A tyrosine on a helix of the target, a PadR family transcriptional regulator from Halobacteria, offered both an aromatic ring for packing and a hydroxyl for hydrogen bonding. The binder was a helical miniprotein of 93 residues. All structures and binding outcomes here were computed, not measured.

Target sequence: MATFTGFQRDQLMVIAGLDNPSGQALKEDLEKEYDSEINHGRLYPNLDTLVYSGFVEKGTIDRRTNSHQITEEGRSALTDHLEWEQQYF

Starting binder: SEAAEKFIEALYEIAEIARKAIKAQEEGDEDIEEVYLELKYGLEFVQDEYSGLLNALPDDEFEIFKKAQENTDKRNFKEALSALQKFIEILEQ

This is the structural model for those sequences.
């Protein structure tokens, strides 16, 4: 059974690499990689799934800005997926 | 400012979604869940997109925006719309 989708994996990867990003910061980095716009109707439902699954913890910074931090469970799941991918190259 | 005008425009669009949610809820419309999520994620989008403007507000004004989010989460769409309208009025003064 899949742990997360490809898009969710990409979100999780960017969140792990950026220090507690907002949804906007996450969106901007993904848009650079995809070279296309990402609709908030795609971004936020998938991000919410990662939060619900326990892979991302939602918080705040600067009083009122949403932030997203990868959890130990999320890092472990991402690492397991990357190890699976690595066996093919 | 141009950013404030765009924020207000976005909030008006979200207010229309709230009106749609109120109608769907009153009529028992099966698409209420889709409208609810559209409202919820629209508010999250503007919070992130316009966080600089939100961070500059006095606490009592930011609390009004937060009430719109809290009422949306509770599916109190009339109360969410009321909070949104009050918040827009504050930004327009």
């Amino acid at each position: 059974m899949a742990t997360f989708t490809g898009f969710q994996r990409d979100q999780l990867m960017v969140i792990a690499g950026l220090d507690n990003p907002s949804g906007q910061a996450l969106k901007e980095d993904l848009e650079k990689e995809y070279d296309s716009e990402i609709n908030h109707g795609r971004l936020y439902p998938n991000l919410d799934t990662l939060v619900y699954s326990g892979f991302v913890e939602k918080g705040t910074i600067d009083r009122r800005t949403n932030s997203h931090q990868i959890t130990e469970e999320g890092r472990s799941a991402l690492t397991d997926h990357l190890e699976w991918e690595q066996q093919y190259f | 400012s141009e950013a404030a005008e765009k924020f207000i425009e976005a909030l008006y669009e979200i207010a229309e979604i709230a009106r749609k949610a109120i109608k769907a809820q009153e009529e028992g419309d099966e698409d209420i869940e889709e409208v609810y999520l559209e409202l919820k994620y629209g508010l999250e989008f503007v919070q992130d997109e316009y966080s600089g403007l939100l961070n500059a507000l006095p606490d009592d004004e930011f609390e009004i925006f937060k009430k719109a989010q809290e009422n949306t989460d509770k599916r109190n769409f009339k109360e969410a719309l009321s909070a949104l309208q009050k918040f827009i009025e504050i930004l327009e003064q």

That tyrosine, target Y44, touched Y41, E44, F45 and D48 on the binder's second helix. Farther along, the binder's backbone and third helix met target R63 and R64. Each variant was compared with the parent, the best design up to that point.

## Variant 1: position 54

Mutating L to I at position 54, in helix 2, was predicted to improve binding. The backbone hydrogen bond to target R64 persisted, and isoleucine added packing against that arginine, perhaps because it branches nearer the backbone. This variant became the parent.

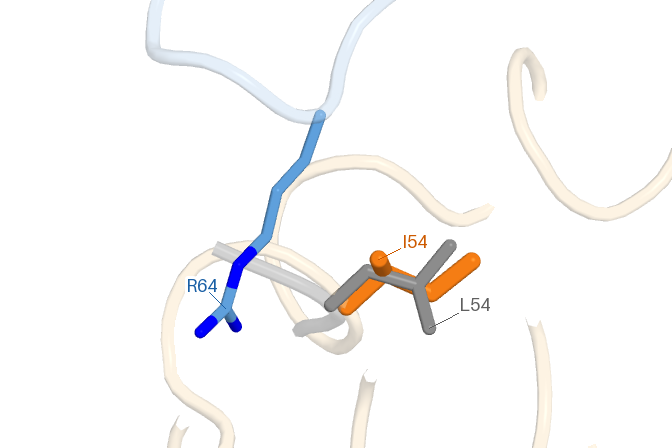
L to I at position 54 beside target R64, with the old side chain gray, the new one orange and the target blue. Only one of the repeated predictions is pictured each time, with dashes for its possible hydrogen bonds; the description keeps to bonds found in a majority of the models.

## Variant 2: position 45

With F to S at position 45, predicted binding was improved. Serine still touched target H40 and Y44, and binder D48 and E49 now reached target Q24, although I54 lost its packing against R64. Removing the ring probably let helix 2 settle closer to Q24. The mutation was carried forward.

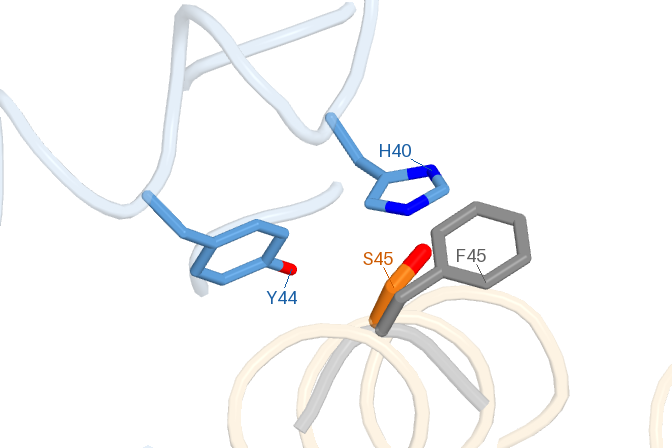
F to S at position 45, with target H40 and Y44.

## Variant 3: positions 44, 45 and 63

Together, E to V at position 44, S to L at 45 and E to Y at 63 were computed to be strongly unfavorable. No reliable binding arrangement emerged. The mutations removed the salt-bridge partner of target K58, enlarged position 45 and took an acid from helix 3, but their effects could not be separated.

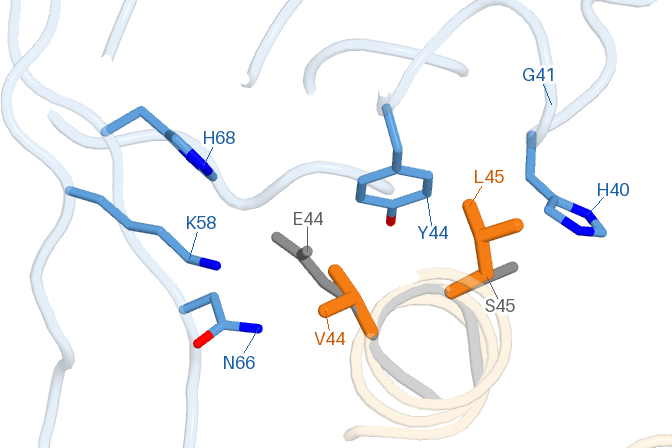
E to V at 44 and S to L at 45, laid onto the parent's pose near target H40, Y44 and K58.

## Variant 4: positions 55, 57 and 62

A variant with N to S at position 55, L to M at 57 and F to V at 62 was far less likely to bind, by the model. Its placement was uncertain. All three original residues had contacted target R64, and N55 also hydrogen-bonded to target T65, so the combination may have disturbed the fit around that arginine.

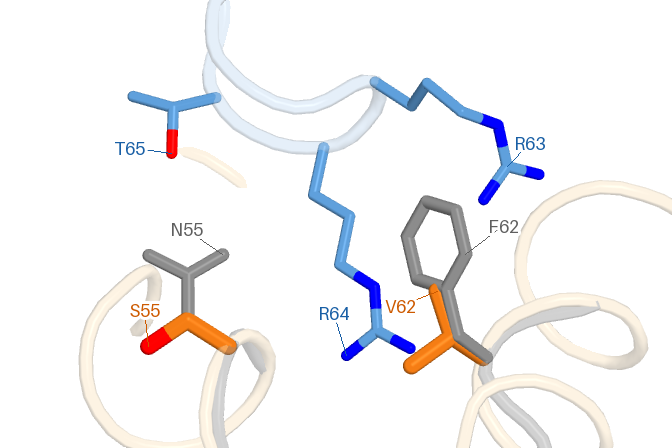
N to S at 55 and F to V at 62, laid onto the parent's pose near target R63, R64 and T65.

## Variant 5: position 48

D to E at position 48 was predicted to impair binding severely. The binder's aspartate had touched target Q24 and hydrogen-bonded to Y44, N66 and the backbone of G23. Glutamate kept the charge but yielded no dependable complex, suggesting that one extra methylene carried the carboxylate past these partners.

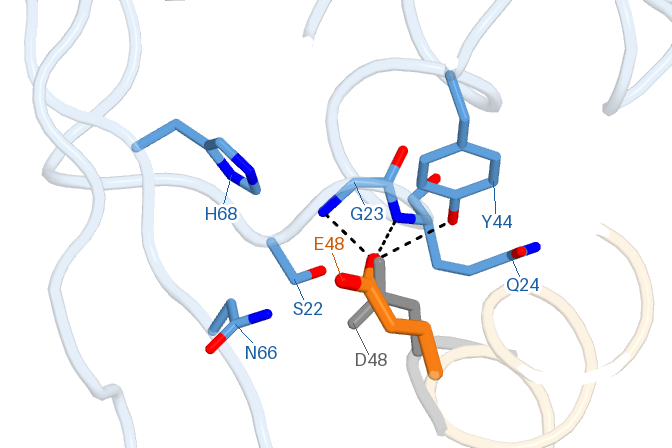
D to E at position 48, with target G23, Q24, Y44 and N66.

## Variant 6: position 48

Predicted binding also fell sharply with D to I at position 48. The model could not place the binder with confidence. A hydrocarbon side chain cannot accept the hydrogen bonds that aspartate had made.

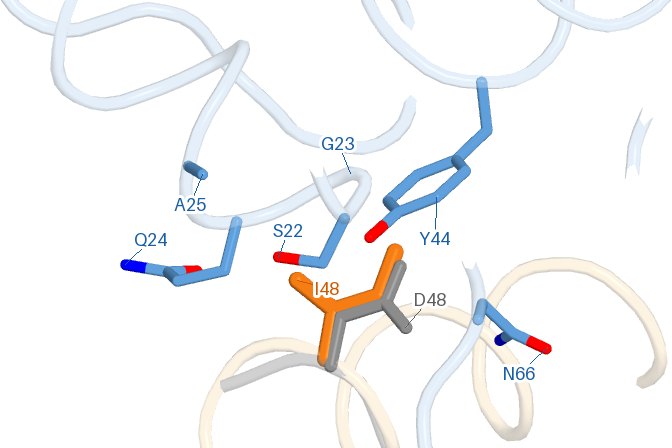
D to I at position 48, laid onto the parent's pose near target G23, Y44 and N66.

## Variant 7: positions 42, 48 and 57

Combining G to N at position 42, D to Q at 48 and L to D at 57 was computed to be highly unfavorable. The docking became uncertain. Binder G42 had only grazed target H40, while loop residue L57 had bonded to R64 through its backbone. Losing D48 was a plausible cause, though not an isolated one.

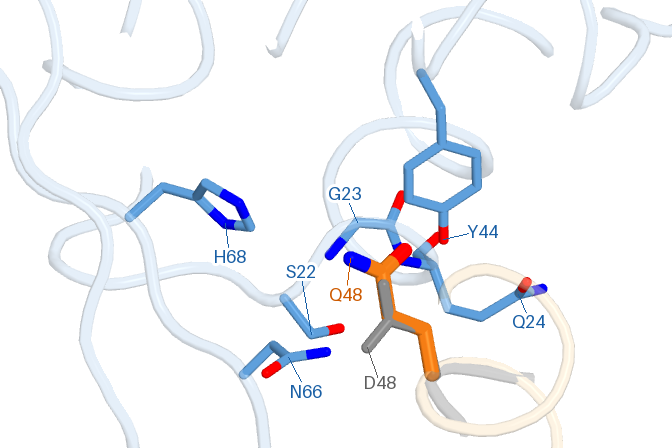
D to Q at position 48, laid onto the parent's pose near target G23, Y44 and N66.

## Variant 8: position 45

S to Y at position 45 made the binder less likely to bind, by the model. The tyrosine touched target H40 but not Y44, and binder D48 and E49 lost contact with Q24. Like the original phenylalanine, this ring seemed to hold the helix away from Q24.

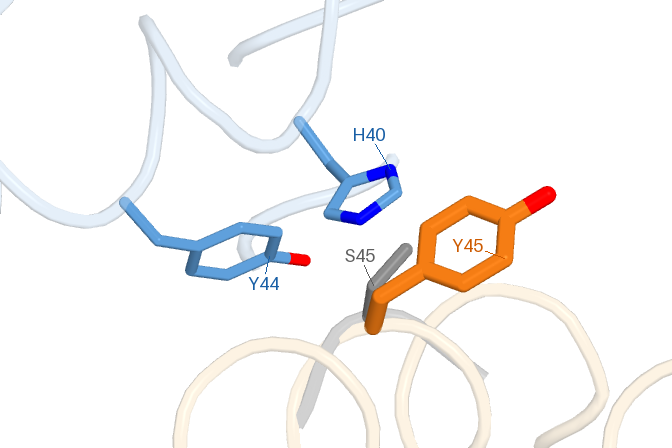
S to Y at position 45, with target H40 and Y44.

## Variant 9: position 63

E to L at position 63, in helix 3, greatly reduced predicted binding. No trustworthy complex was found, yet the glutamate had made no steady target contact, so the contacts did not explain the loss. Attraction to nearby target R63 may have mattered.

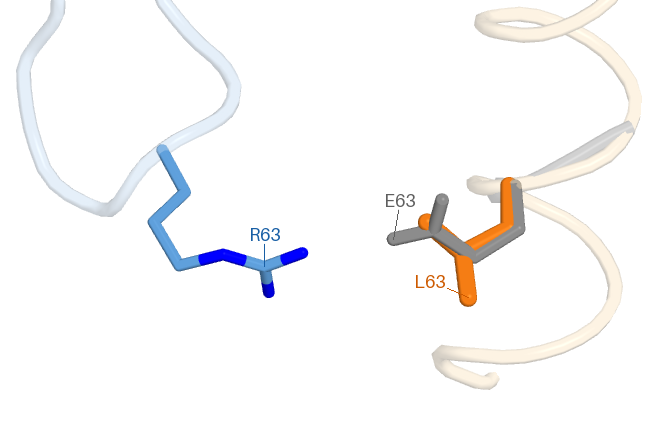
E to L at position 63, laid onto the parent's pose beside target R63.

## Variant 10: position 44

The mutation E to F at position 44 was predicted to impair binding greatly. Phenylalanine still lay against target Y44, but the salt bridge to K58 disappeared, as did the contact of binder S45 with Y44. Binder K40 gained a salt bridge to target D48 and I54 regained its packing against R64, evidently without compensating. The ring may have fitted poorly here.

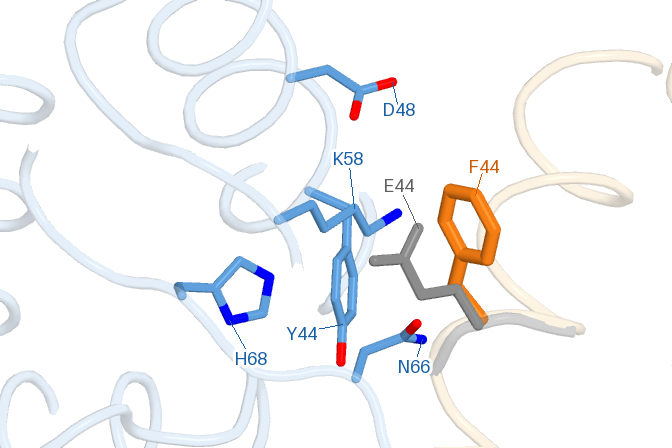
E to F at position 44, with target Y44, D48 and K58.

## Variant 11: positions 44, 45 and 48

E to W at position 44, S to L at 45 and D to L at 48 together left the binder much less likely to bind, by the model. No clear arrangement was predicted. Three polar neighbors of target Y44 had become larger and hydrophobic, and no single mutation could be blamed.

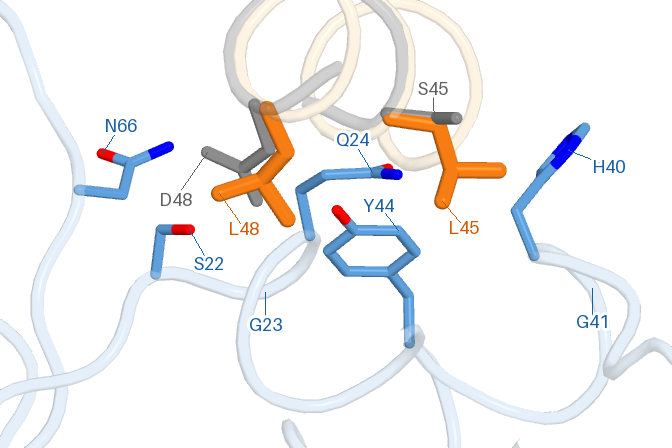
D to L at 48 and S to L at 45, laid onto the parent's pose near target Q24, H40 and Y44.

## Variant 12: position 44

Predicted binding was sharply reduced by E to N at position 44. The binder's position became uncertain. Shorter and uncharged, asparagine could not form the salt bridge to target K58 and may also have offered Y44 a poorer packing surface.

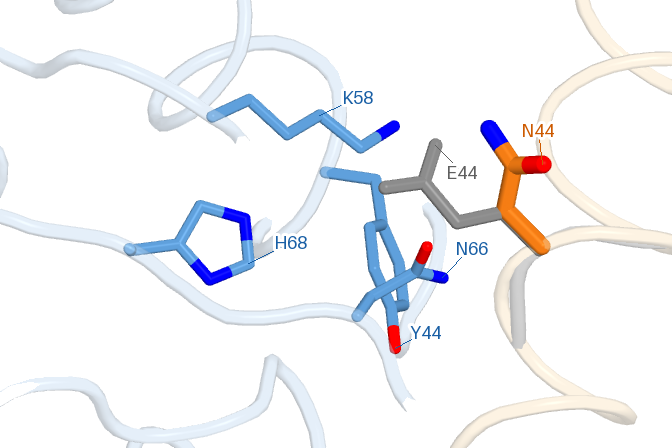
E to N at position 44, laid onto the parent's pose near target Y44 and K58.

## Variant 13: position 48

D to T at position 48 was computed to be very unfavorable. Again no reliable complex formed. Threonine is small and polar, but one hydroxyl presumably could not replace a carboxylate serving three hydrogen-bond partners.

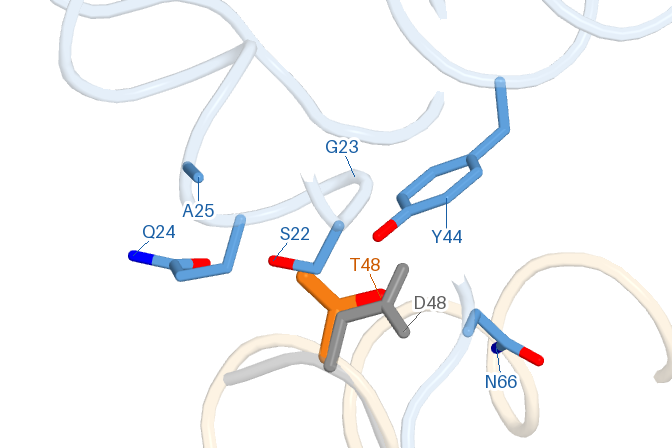
D to T at position 48, laid onto the parent's pose near target G23, Y44 and N66.

## Variant 14: positions 38, 55 and 72

E to D at position 38, N to K at 55 and T to A at 72 were jointly predicted to improve binding. Positions 38 and 72 had no steady target contact before or after. Binder K55 kept the backbone bond to target R64 but lost the hydrogen bond to T65, while binder K40 gained a salt bridge to target D48. No one mutation could be credited, and all three passed into the new parent.

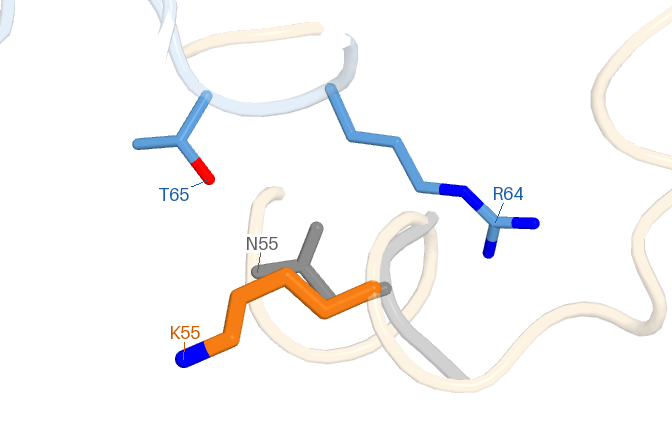
N to K at position 55, with target R64 and T65.

## Variant 15: position 57

L to V at position 57 reduced predicted binding. The backbone bond to target R64 survived, and binder D59 gained a salt bridge to target R63, but F62 lost its packing against R63. The shorter side chain may have shifted the loop leading into helix 3.

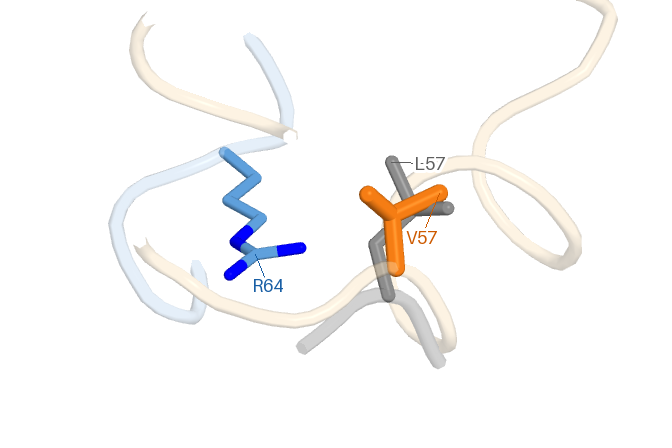
L to V at position 57, with target R64.

## Variant 16: position 44

With E to V at position 44, predicted binding was essentially unchanged. Valine kept the contact with target Y44. It gave up the salt bridge to K58 but also removed a negative charge close to target D48, and these effects may have cancelled. The bridge was thus dispensable in this parent, which was retained.

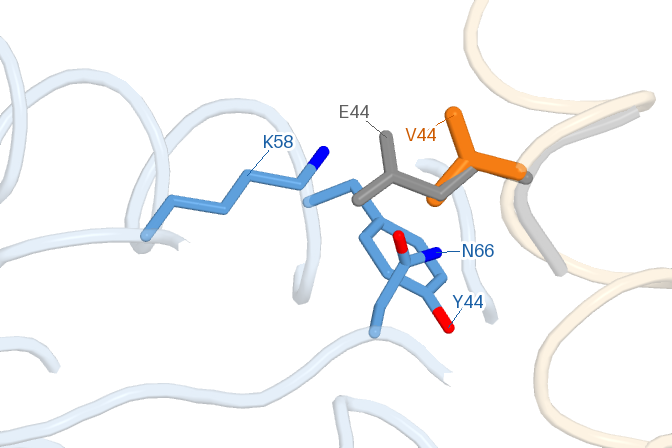
E to V at position 44, with target Y44 and K58.

## Variant 17: positions 3, 12 and 49

A to E at position 3, Y to K at 12 and E to K at 49 were together computed to be about neutral. The first two, in helix 1, had no steady target contact. Binder K49 touched target Q24 as glutamate had, suggesting that this contact did not depend on charge. The parent stayed.

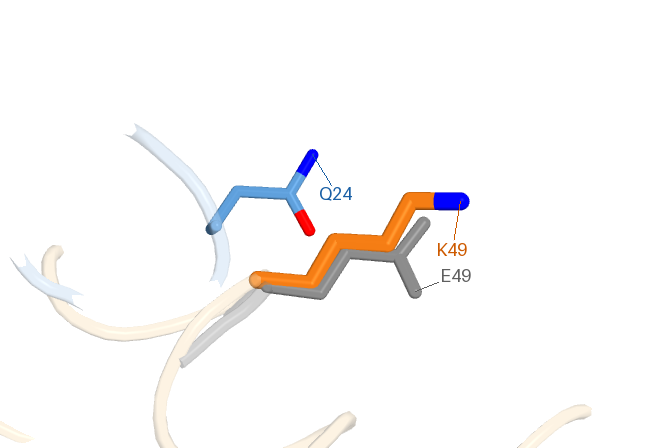
E to K at position 49, with target Q24.

## Variant 18: position 14

I to L at position 14 left the binder about as likely to bind, by the model. Neither residue at this helix 1 position contacted the target steadily. The salt bridge from binder K40 to target D48 vanished, apparently at little cost. The mutation was not kept.

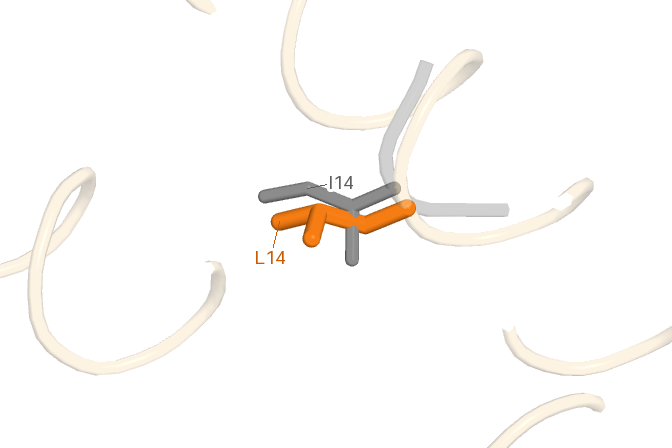
I to L at position 14, with no target residue close enough to be drawn.

## What the target favored

Variant 14 was the best design overall, with a confidently modelled interface and predicted binding far better than at the start. It carried D38, S45, I54, K55 and A72.

Final binder: SEAAEKFIEALYEIAEIARKAIKAQEEGDEDIEEVYLDLKYGLESVQDEYSGLIKALPDDEFEIFKKAQENADKRNFKEALSALQKFIEILEQ

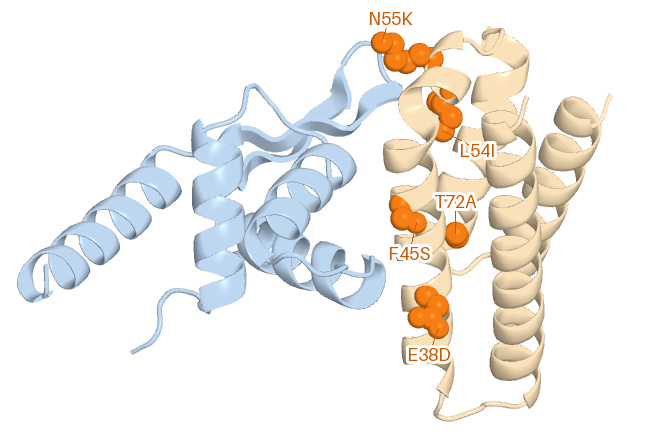
The final complex, with the target pale blue, the binder pale orange and side chains that differ from the start as orange spheres.

The predictions favored, above all, aspartate at binder position 48, hydrogen-bonded to target G23, Y44 and N66. Longer, hydrophobic and hydroxyl-bearing replacements all fared badly. Nearby, they preferred a small serine to an aromatic ring at 45. Position 44 accepted glutamate or, in the later parent, valine against target Y44, whereas phenylalanine and asparagine were strongly disfavored. Binder Y41 and Q47 added contacts but were never varied.

Around the target's arginines, the model favored isoleucine at binder position 54, leucine over valine at 57 and glutamate over leucine at 63. In the final complex, the backbone at 54, 55 and 57 bonded to R64, F62 lay against both arginines, and D59 and E63 formed salt bridges to R64 and R63, respectively. The changes to avoid, by these predictions, were replacing the central aspartate, putting aromatic rings at 44 or 45, and swapping the acid at 63 for a hydrophobic residue.